The target is phosphoadenosine phosphosulfate reductase from Candidatus Nasuia deltocephalinicola, or possibly one domain of it. Its site is a largely helical surface, formed by the N-terminal region and segments farther along the chain.

Target sequence: MKKNFIDFNPFFFKIINLNYRLEFIFSNFNNFVLSNSLSFEDIFLLKLFYFKKFKIKSFYINTGKVFINIINFLNKLSHYYDISIYYPNFLLINNYINKFGLYSFYNNIILRKICCYIRKIEIYNKVIYNYNLLITGQRSNRKNKKYFLDFDKSRNLIKYNLLYDWDYKDIFYFLEKFNILLNFLYNFNYPSIGCSPCTKKIKKNNYIRKGRWWWEKSKRRECGLHI

The starting design is an 82-residue minibinder with three helices: MSLEEKIKELIKNIAKLFNLSPAEAIVVLVEYKLKTKDFNAEELKEIIELVKELMEEFDIDEGNEDMKKLIKKLKEKIKEKE

A model of the two together, with the target as the first chain:
């Protein structure tokens, strides 16, 4: 029984290694930021630092196309966590709309990627330039293997994927155990949430990103933020 | 490292990661296992014995409310299985 209690479950190593990663950050870095998309992974990371009595700096990008309940959720979280809100360049947005129309991102993938660039990636790059280390909630999977440490040559940036070896089940157990506030959209089958026109709910057991850019014919549906 | 030493180390790390007392960390570990594995009545009785051993190891008083609630929950699960 005691052997079965522990020995076929990677939980032991996930807990110990996460402690080590947190201690490594505190010992070696003083200028780091969390990329905060208000995902369940990012909320869990905010809470982990909160348990350590450390109010980690984080940033959220309001693309101008976000669900209203995201704004309400963000306001609630800002009472407990350090969340800096950034906005894209409105001149670039206006030029895009004037040239291509408000809904042109539905028409082809190039216009959608331009939309993602001007509303998110451009400001993201400006924010991370000020930091030596970026902490992310990204996790490893078969389609996109992640390591705990990653070097982004294009941005000359060290990324630290604190949760790379954690499962969604591990994270949700602790989110439920500690009654951590999550976005209501997770209760309505929105497992991957971005801009409101580019996000929809999915059926149970579907691939998580199937609710993102579902009209595109390409199997690679991503914004280029983490390439 | 022995299995007993691995369990003790895991409790210490849960307590450290989430800023918990040893008693609270034991609750987290046991409830995690109860959610991830289906234990029979005999296995649940052995888990109660493990909890009592851990209480001695971490110098946790028998009057501790978290331990009382955990043991009560385990006993209720045993009755459901019998």
């Amino acid at each position: 029984m005691k052997k079965n209690f522990i020995d076929f479950n990677p939980f032991f190593f996930k807990i110990i290694n996460l402690n080590y990663r947190l201690e490594f950050i505190f010992s070696n870095f003083n200028n780091f930021v969390l990329s905060n998309s208000l995902s369940f992974e990012d909320i869990f990371l905010l809470k982990l630092f909160y348990f350590k009595k450390f109010k980690i700096k984080s940033f959220y990008i309001n693309t101008g196309k976000v669900f209203i309940n995201i704004i309400n959720f963000l306001n609630k979280l800002s009472h407990y966590y350090d969340i800096s809100i950034y906005y894209p360049n409105f001149l670039l947005i206006n030029n895009y709309i004037n040239k291509f129309g408000l809904y042109s991102f539905y028409n082809n993938i190039i216009l959608r990627k331009i939309c993602c660039y001007i509303r998110k990636i451009e400001i993201y790059n400006k924010v991370i330039y000020n930091y030596n280390l970026l902490i992310t909630g990204q996790r490893s999977n078969r389609k996109n293997k992640k390591y705990f440490l990653d070097f982004d040559k294009s941005r000359n940036l060290i990324k630290y994927n604190l949760l790379y070896d954690w499962d969604y089940k591990d994270i949700f157990y602790f989110l439920e155990k500690f009654n951590i506030l999550l976005n209501f959209l997770y209760n309505f089958n929105y497992p991957s949430i971005g801009c409101s026109p580019c996000t929809k709910k999915i059926k149970k057991n579907n691939y998580i990103r199937k609710g993102r850019w579902w009209w595109e014919k390409s199997k690679r549906r991503e914004c280029g933020l983490h390439i | 490292m022995s299995l007993e030493e691995k369990i003790k180390e895991l409790i210490k790390n849960i307590a450290k990661l989430f800023n918990l007392s040893p008693a609270e960390a034991i609750v987290v570990l046991v409830e995690y296992k109860l959610k991830t594995k289906d234990f029979n009545a005999e296995e649940l009785k052995e888990i109660i014995e493990l909890v009592k051993e851990l209480m001695e190891e971490f110098d946790i008083d028998e009057g501790n409310e978290d331990m009382k609630k955990l043991i009560k929950k385990l006993k209720e699960k045993i009755k459901e299985k019998e």

All structures and binding effects here are computed, not measured. Each candidate is compared with the parent, the best design so far. Mutated residues belong to the binder, and their contact partners to the target.

The first candidate is E9F/L20V/V28N. Glu9 grazes target Phe12 and Ile16, Leu20 meets Phe178, and Val28 meets Phe174 and forms a backbone hydrogen bond with Tyr173. The predicted change in binding is a large decrease. Phe9 reaches Ile16 and Val20 keeps Phe178, but Asn28 trades Phe174 for Lys177, perhaps because an amide suits that aromatic surface poorly.

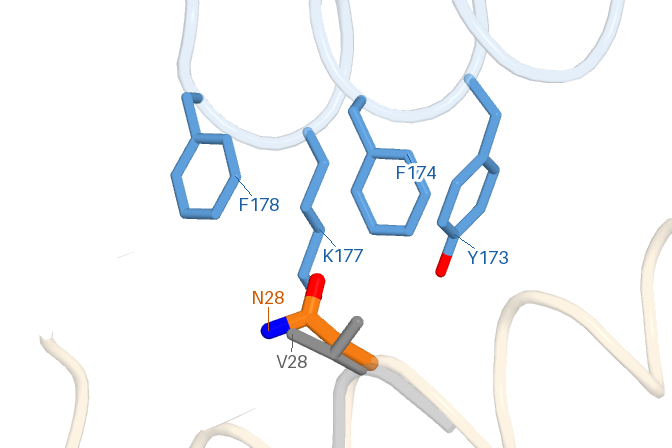
V28N near target Tyr173, Phe174, Lys177 and Phe178, with the old side chain gray, the new one orange and target residues blue. The close-ups each come from a single predicted structure, whose polar contacts are dashed; the text counts only contacts that most of the models share.

F18N/E53D changes Phe18, nestled among target Phe44, Leu48, Phe51, Phe174 and Phe178, and Glu53, which pairs with Lys2. Modelled binding is greatly diminished. The complex cannot be placed reliably, plausibly because a small polar residue leaves the hydrophobic pocket unfilled.

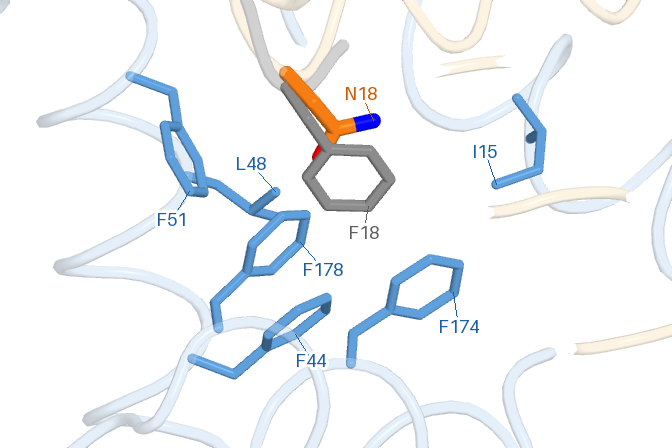
F18N laid onto the parent's pose, among target Phe44, Leu48, Phe51, Phe174 and Phe178.

L17W/F18W/Y32A alters Phe18 along with Leu17, which touches target Ile15, Leu18, Asn19 and Leu48, and Tyr32, which touches Phe11 and Tyr173 and hydrogen-bonds to Asp170. The binder is expected to hold the target far less firmly. No dependable arrangement emerges; the tryptophans may crowd the site while alanine leaves a gap.

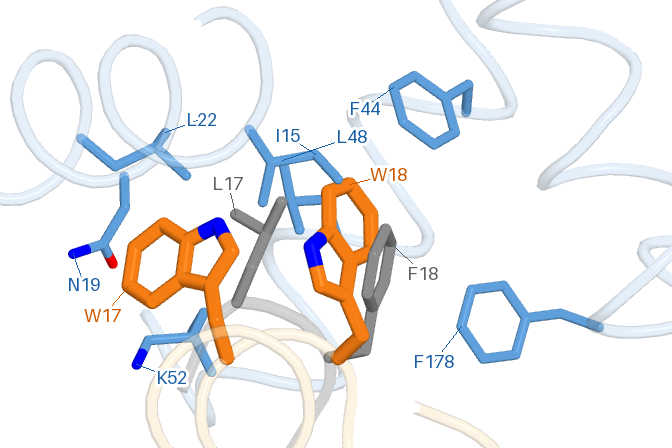
L17W and F18W near target Ile15, Asn19, Phe44, Leu48 and Phe178.

In N19Y/Y32M/K35I, Tyr32 changes with Asn19, which rests against target Phe51, and Lys35, which meets Tyr173 and pairs with Glu176. The prediction is a decrease in binding. Tyr19 turns to Lys53 and Ile35 to Lys169. Met32 keeps aromatic company, but losing the Asp170 hydrogen bond and Glu176 salt bridge may outweigh that.

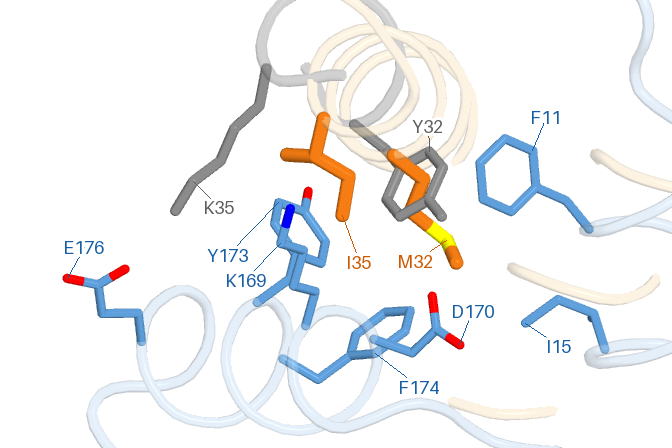
Y32M and K35I near target Phe11, Lys169, Asp170, Tyr173 and Glu176.

F18V/V28M/E46M replaces Phe18 in its pocket, Val28 beside target Phe174, and Glu46 beside Met1. Computed binding is sharply diminished, and the binder's position becomes uncertain. Valine is hydrophobic but probably too short for the pocket, though the other mutations may contribute.

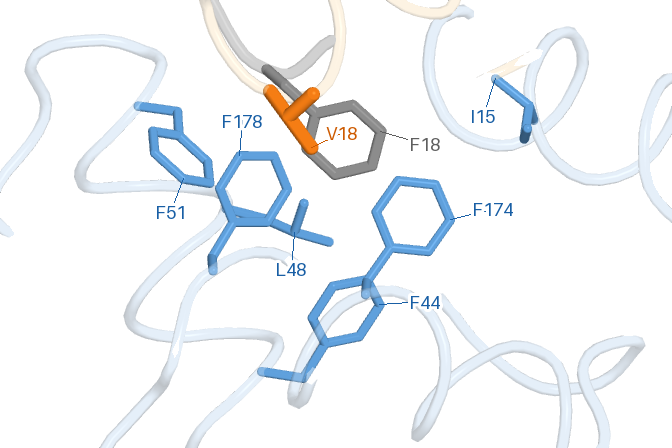
F18V among target Phe44, Leu48, Phe51, Phe174 and Phe178.

L10I/I14S/E43A changes Leu10, against target Phe11, Phe12 and Ile15; Ile14, against Phe11; and Glu43, against Met1. The modelled binder holds less firmly. Ile10 retains only Phe12, Ser14 merely brushes Ile15, and Ala43 has no lasting partner. Uncovering the Phe11 ring is a likely cost.

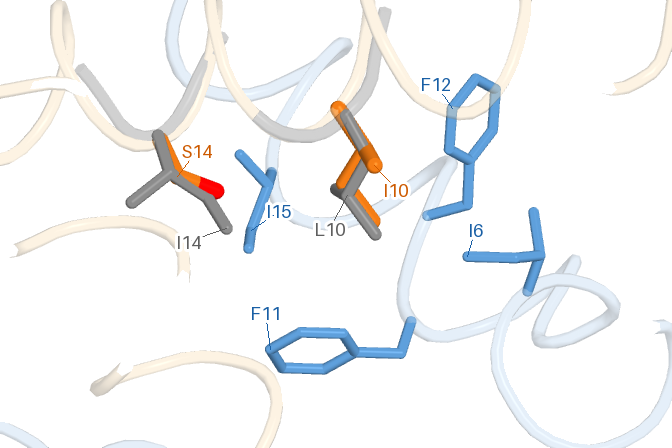
L10I and I14S near target Ile6, Phe11, Phe12 and Ile15.

N13Q/Y32F/K33E alters Asn13, which touches target Ile16 and hydrogen-bonds to Asn19; Tyr32, bonded to Asp170; and Lys33, bonded to the Phe5 backbone. A large decrease in binding is predicted. Gln13 preserves its contacts, while Glu33 switches its hydrogen bond to Asn9. Phe32 lacks the hydroxyl for Asp170, one plausible cause.

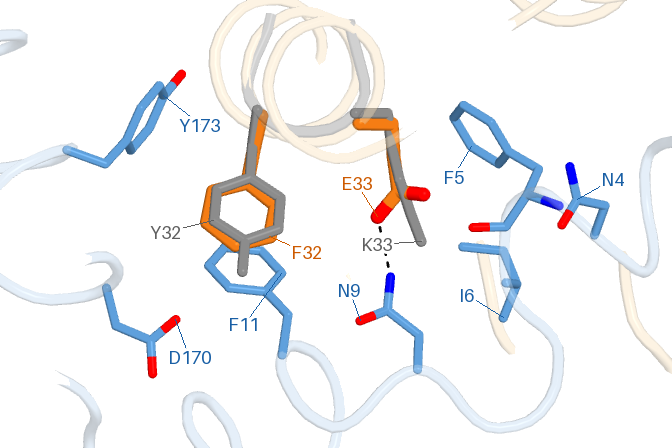
Y32F and K33E near target Phe5, Asn9, Phe11, Asp170 and Tyr173.

L10K/V28Y/V30L replaces Leu10 on the target's Phe11 patch, Val28 beside Phe174, and Val30, which skims Phe5. Expected binding is greatly diminished, with no trustworthy placement. A charge on the hydrophobic patch or a bulky ring at binder position 28 could each be responsible.

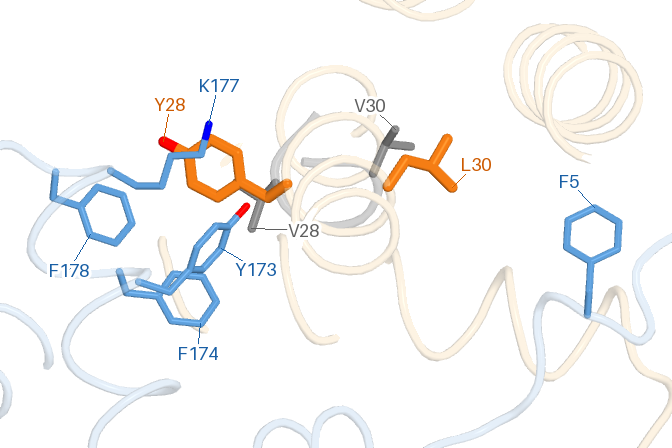
V28Y and V30L near target Phe5, Tyr173, Phe174, Lys177 and Phe178.

N13D/L17A changes Asn13, bonded to target Asn19, and Leu17, lying between Ile15, Leu18 and Leu48. The binder is predicted to hold far less firmly. Asp13 keeps the backbone hydrogen bond but loses the side-chain one, and Ala17 only grazes its surroundings. Binder Leu10 also leaves Phe11 and Ile15, suggesting a looser first helix.

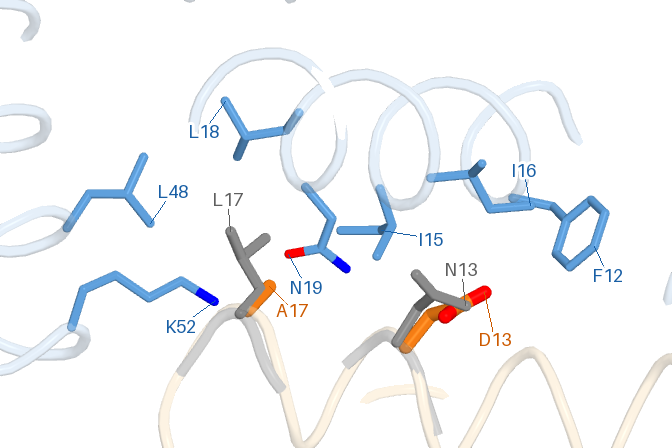
N13D and L17A near target Ile15, Ile16, Leu18, Asn19 and Leu48.

L20M/E31D/L50A alters Leu20 at target Phe178, Glu31 paired with Lys177, and Leu50 at Phe5. The computed change in binding is essentially none. Met20 and Asp31 keep those partners, Asp31 adds Tyr173, and Ala50 falls out of contact. These positions seem to allow some latitude, but the parent stays.

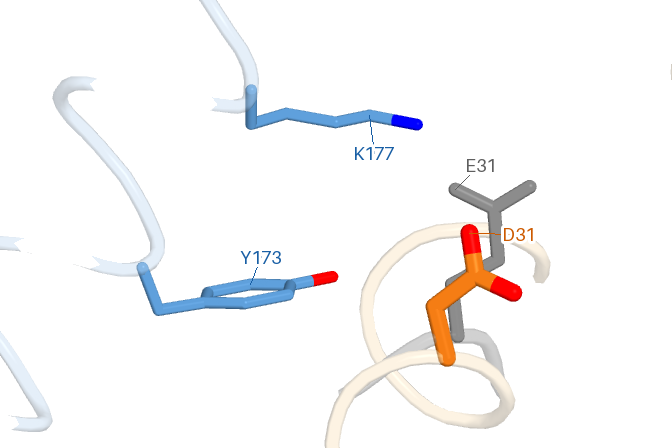
E31D beside target Tyr173 and Lys177.

L3Q/K6M/K35Y replaces Leu3, against target Lys2, Lys3 and Ile6; Lys6, against Phe12; and Lys35, at Tyr173 and Glu176. Predicted binding is enhanced. Gln3 hydrogen-bonds to the backbone of Lys3 and Ile6, Met6 touches Asn9 and Phe12, and Tyr35 keeps Tyr173 without the salt bridge. An amide may suit the exposed backbone, though no mutation is isolated. All three carry forward.

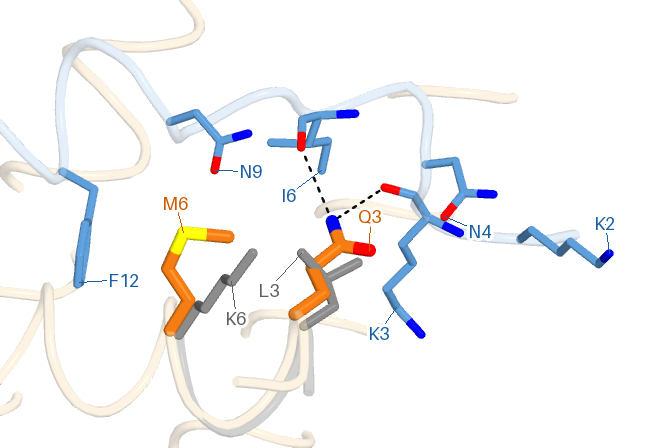
L3Q and K6M near target Lys2, Lys3, Ile6, Asn9 and Phe12.

M6Y/Y32L/K33I changes the new Met6, at target Asn9 and Phe12; Tyr32, bonded to Asp170; and Lys33, now touching Ile6 and Phe8 and bonded to the Asp7 backbone. The modelled binder holds less firmly. Tyr6 shifts to Phe8 and Phe13, while Leu32 and Ile33 keep nonpolar contacts but give up their hydrogen bonds, which may explain the decline.

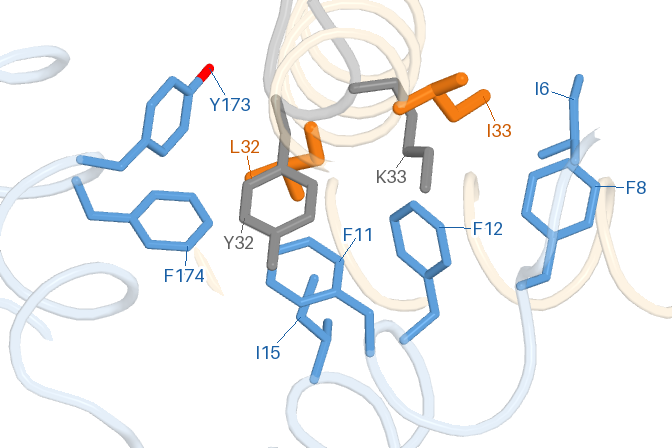
Y32L and K33I near target Ile6, Phe8, Phe11, Phe12 and Tyr173.

I7A/I47L alters Ile7, now against target Phe8, and Ile47, against Phe5. The prediction is an increase in binding. Ala7 still meets Phe8, Leu47 lightly touches Phe5 and Ile6, and binder Gln3 gains contact with Phe8. A smaller side chain may let the target's N-terminal loop settle closer. This candidate becomes the parent.

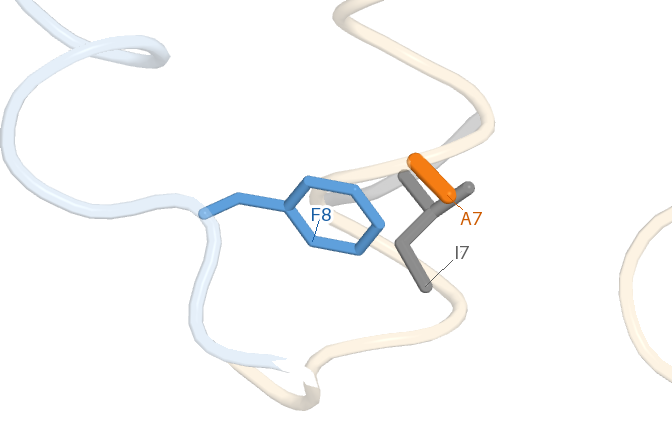
I7A beside target Phe8.

E9Q/L50I replaces Glu9, against target Phe12, and Leu50, now against Phe8. Computed binding is diminished. Gln9 keeps Phe12, Ile50 moves to Ile6, and binder Gln3 no longer rests against Ile6 or Phe8. Reduced cover for Phe8 might matter, but the contacts offer no clear explanation.

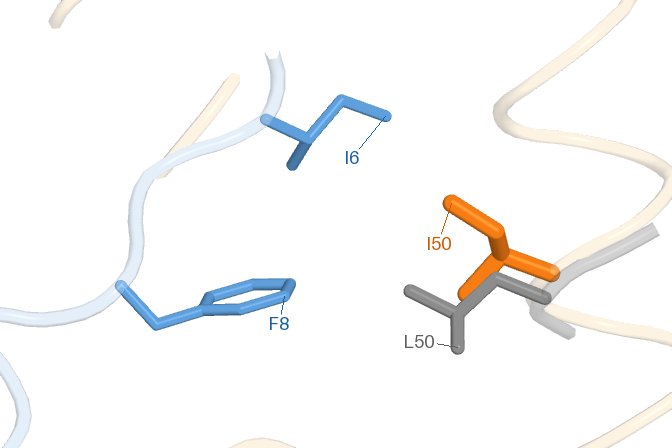
L50I near target Ile6 and Phe8.

M6Q/N13Q/L29A changes Met6 at target Phe12, Asn13 at Ile16 and Asn19, and Leu29 at Phe8 and Phe11. The binder is expected to hold more firmly. Gln6 keeps Phe12 and adds a hydrogen bond to Asn9, a possible source of the gain. Gln13 preserves its contacts, Ala29 only brushes the rings, and binder Gln3 loses its hold on Ile6 and Phe8. All three mutations are retained.

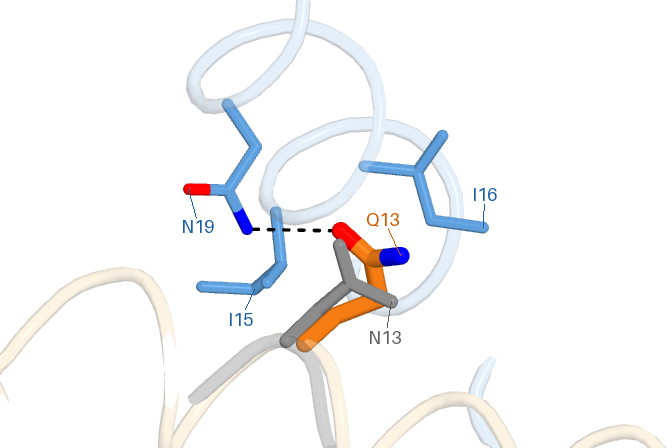
N13Q near target Ile15, Ile16 and Asn19.

I14L/E31Q alters Ile14, against target Phe11 and Ile15, and Glu31, at Tyr173 and Lys177. The predicted change in binding is about none. Leu14 additionally reaches Phe174, and Gln31 replaces the salt bridge with a hydrogen bond. Both appear to be adequate substitutes, and the parent is unchanged.

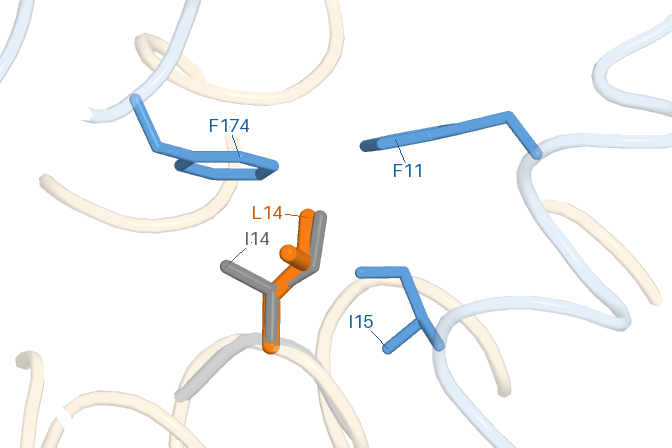
I14L near target Phe11, Ile15 and Phe174.

Q13N/F18Y changes Gln13, bonded to target Asn19, and Phe18 in its aromatic pocket. Modelled binding is greatly diminished. Both new residues keep the same partners, although binder Ala7 loses Phe8. Since Asn13 served in earlier parents, the likelier cause is burying a tyrosine hydroxyl among nonpolar side chains.

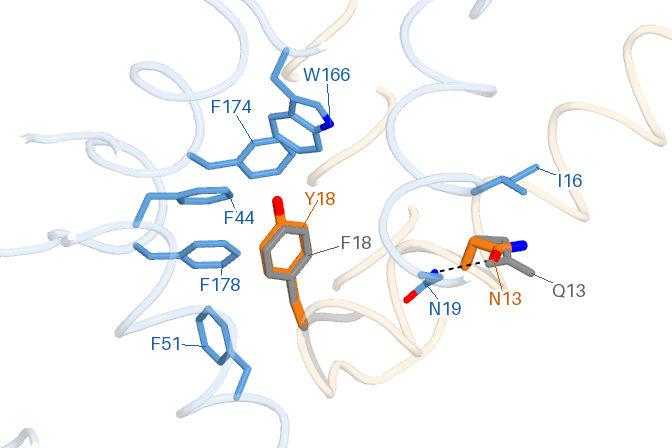
Q13N and F18Y near target Ile16, Asn19, Phe44, Phe51, Phe174 and Phe178.

The best design overall carries L3Q/K6Q/I7A/N13Q/L29A/K35Y/I47L. It is predicted to bind far better than the start, with a confidently modelled interface.

Final sequence: MSQEEQAKELIKQIAKLFNLSPAEAIVVAVEYKLYTKDFNAEELKELIELVKELMEEFDIDEGNEDMKKLIKKLKEKIKEKE

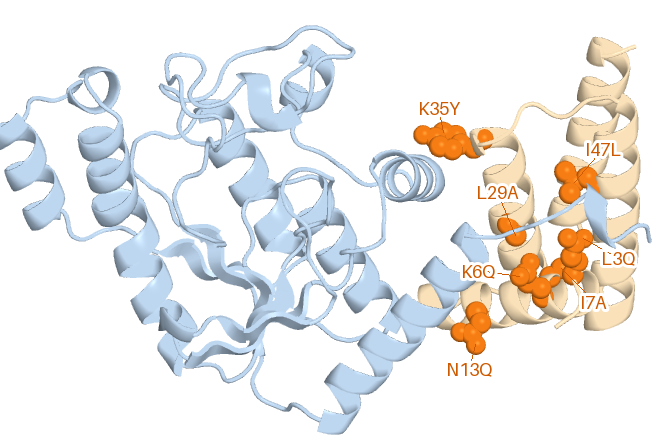
The final complex, with the target pale blue, the binder pale orange and side chains that differ from the start as orange spheres.

The predictions favor a hydrophobic center on the binder: Phe18 in the pocket formed by target Phe44, Leu48, Phe51, Phe174 and Phe178, Leu17 beside it, Leu10 and Ile14 or Leu14 over target Phe11 and Ile15, and a compact Val28 against target Phe174. Around that center they favor polar partners: Tyr32 for target Asp170, Lys33 for the loop backbone, an amide at position 13 for target Asn19, and an acid or amide at 31 for target Lys177. Gln6, Tyr35 and alanines at 7 and 29 belong to the improved combinations, without individual credit.

The predictions argue against replacing binder Phe18 or Tyr32, even with a similar ring, and against small or polar residues at 10, 14 and 17. Because mutations always come in groups here, these preferences are inferred from recurring patterns.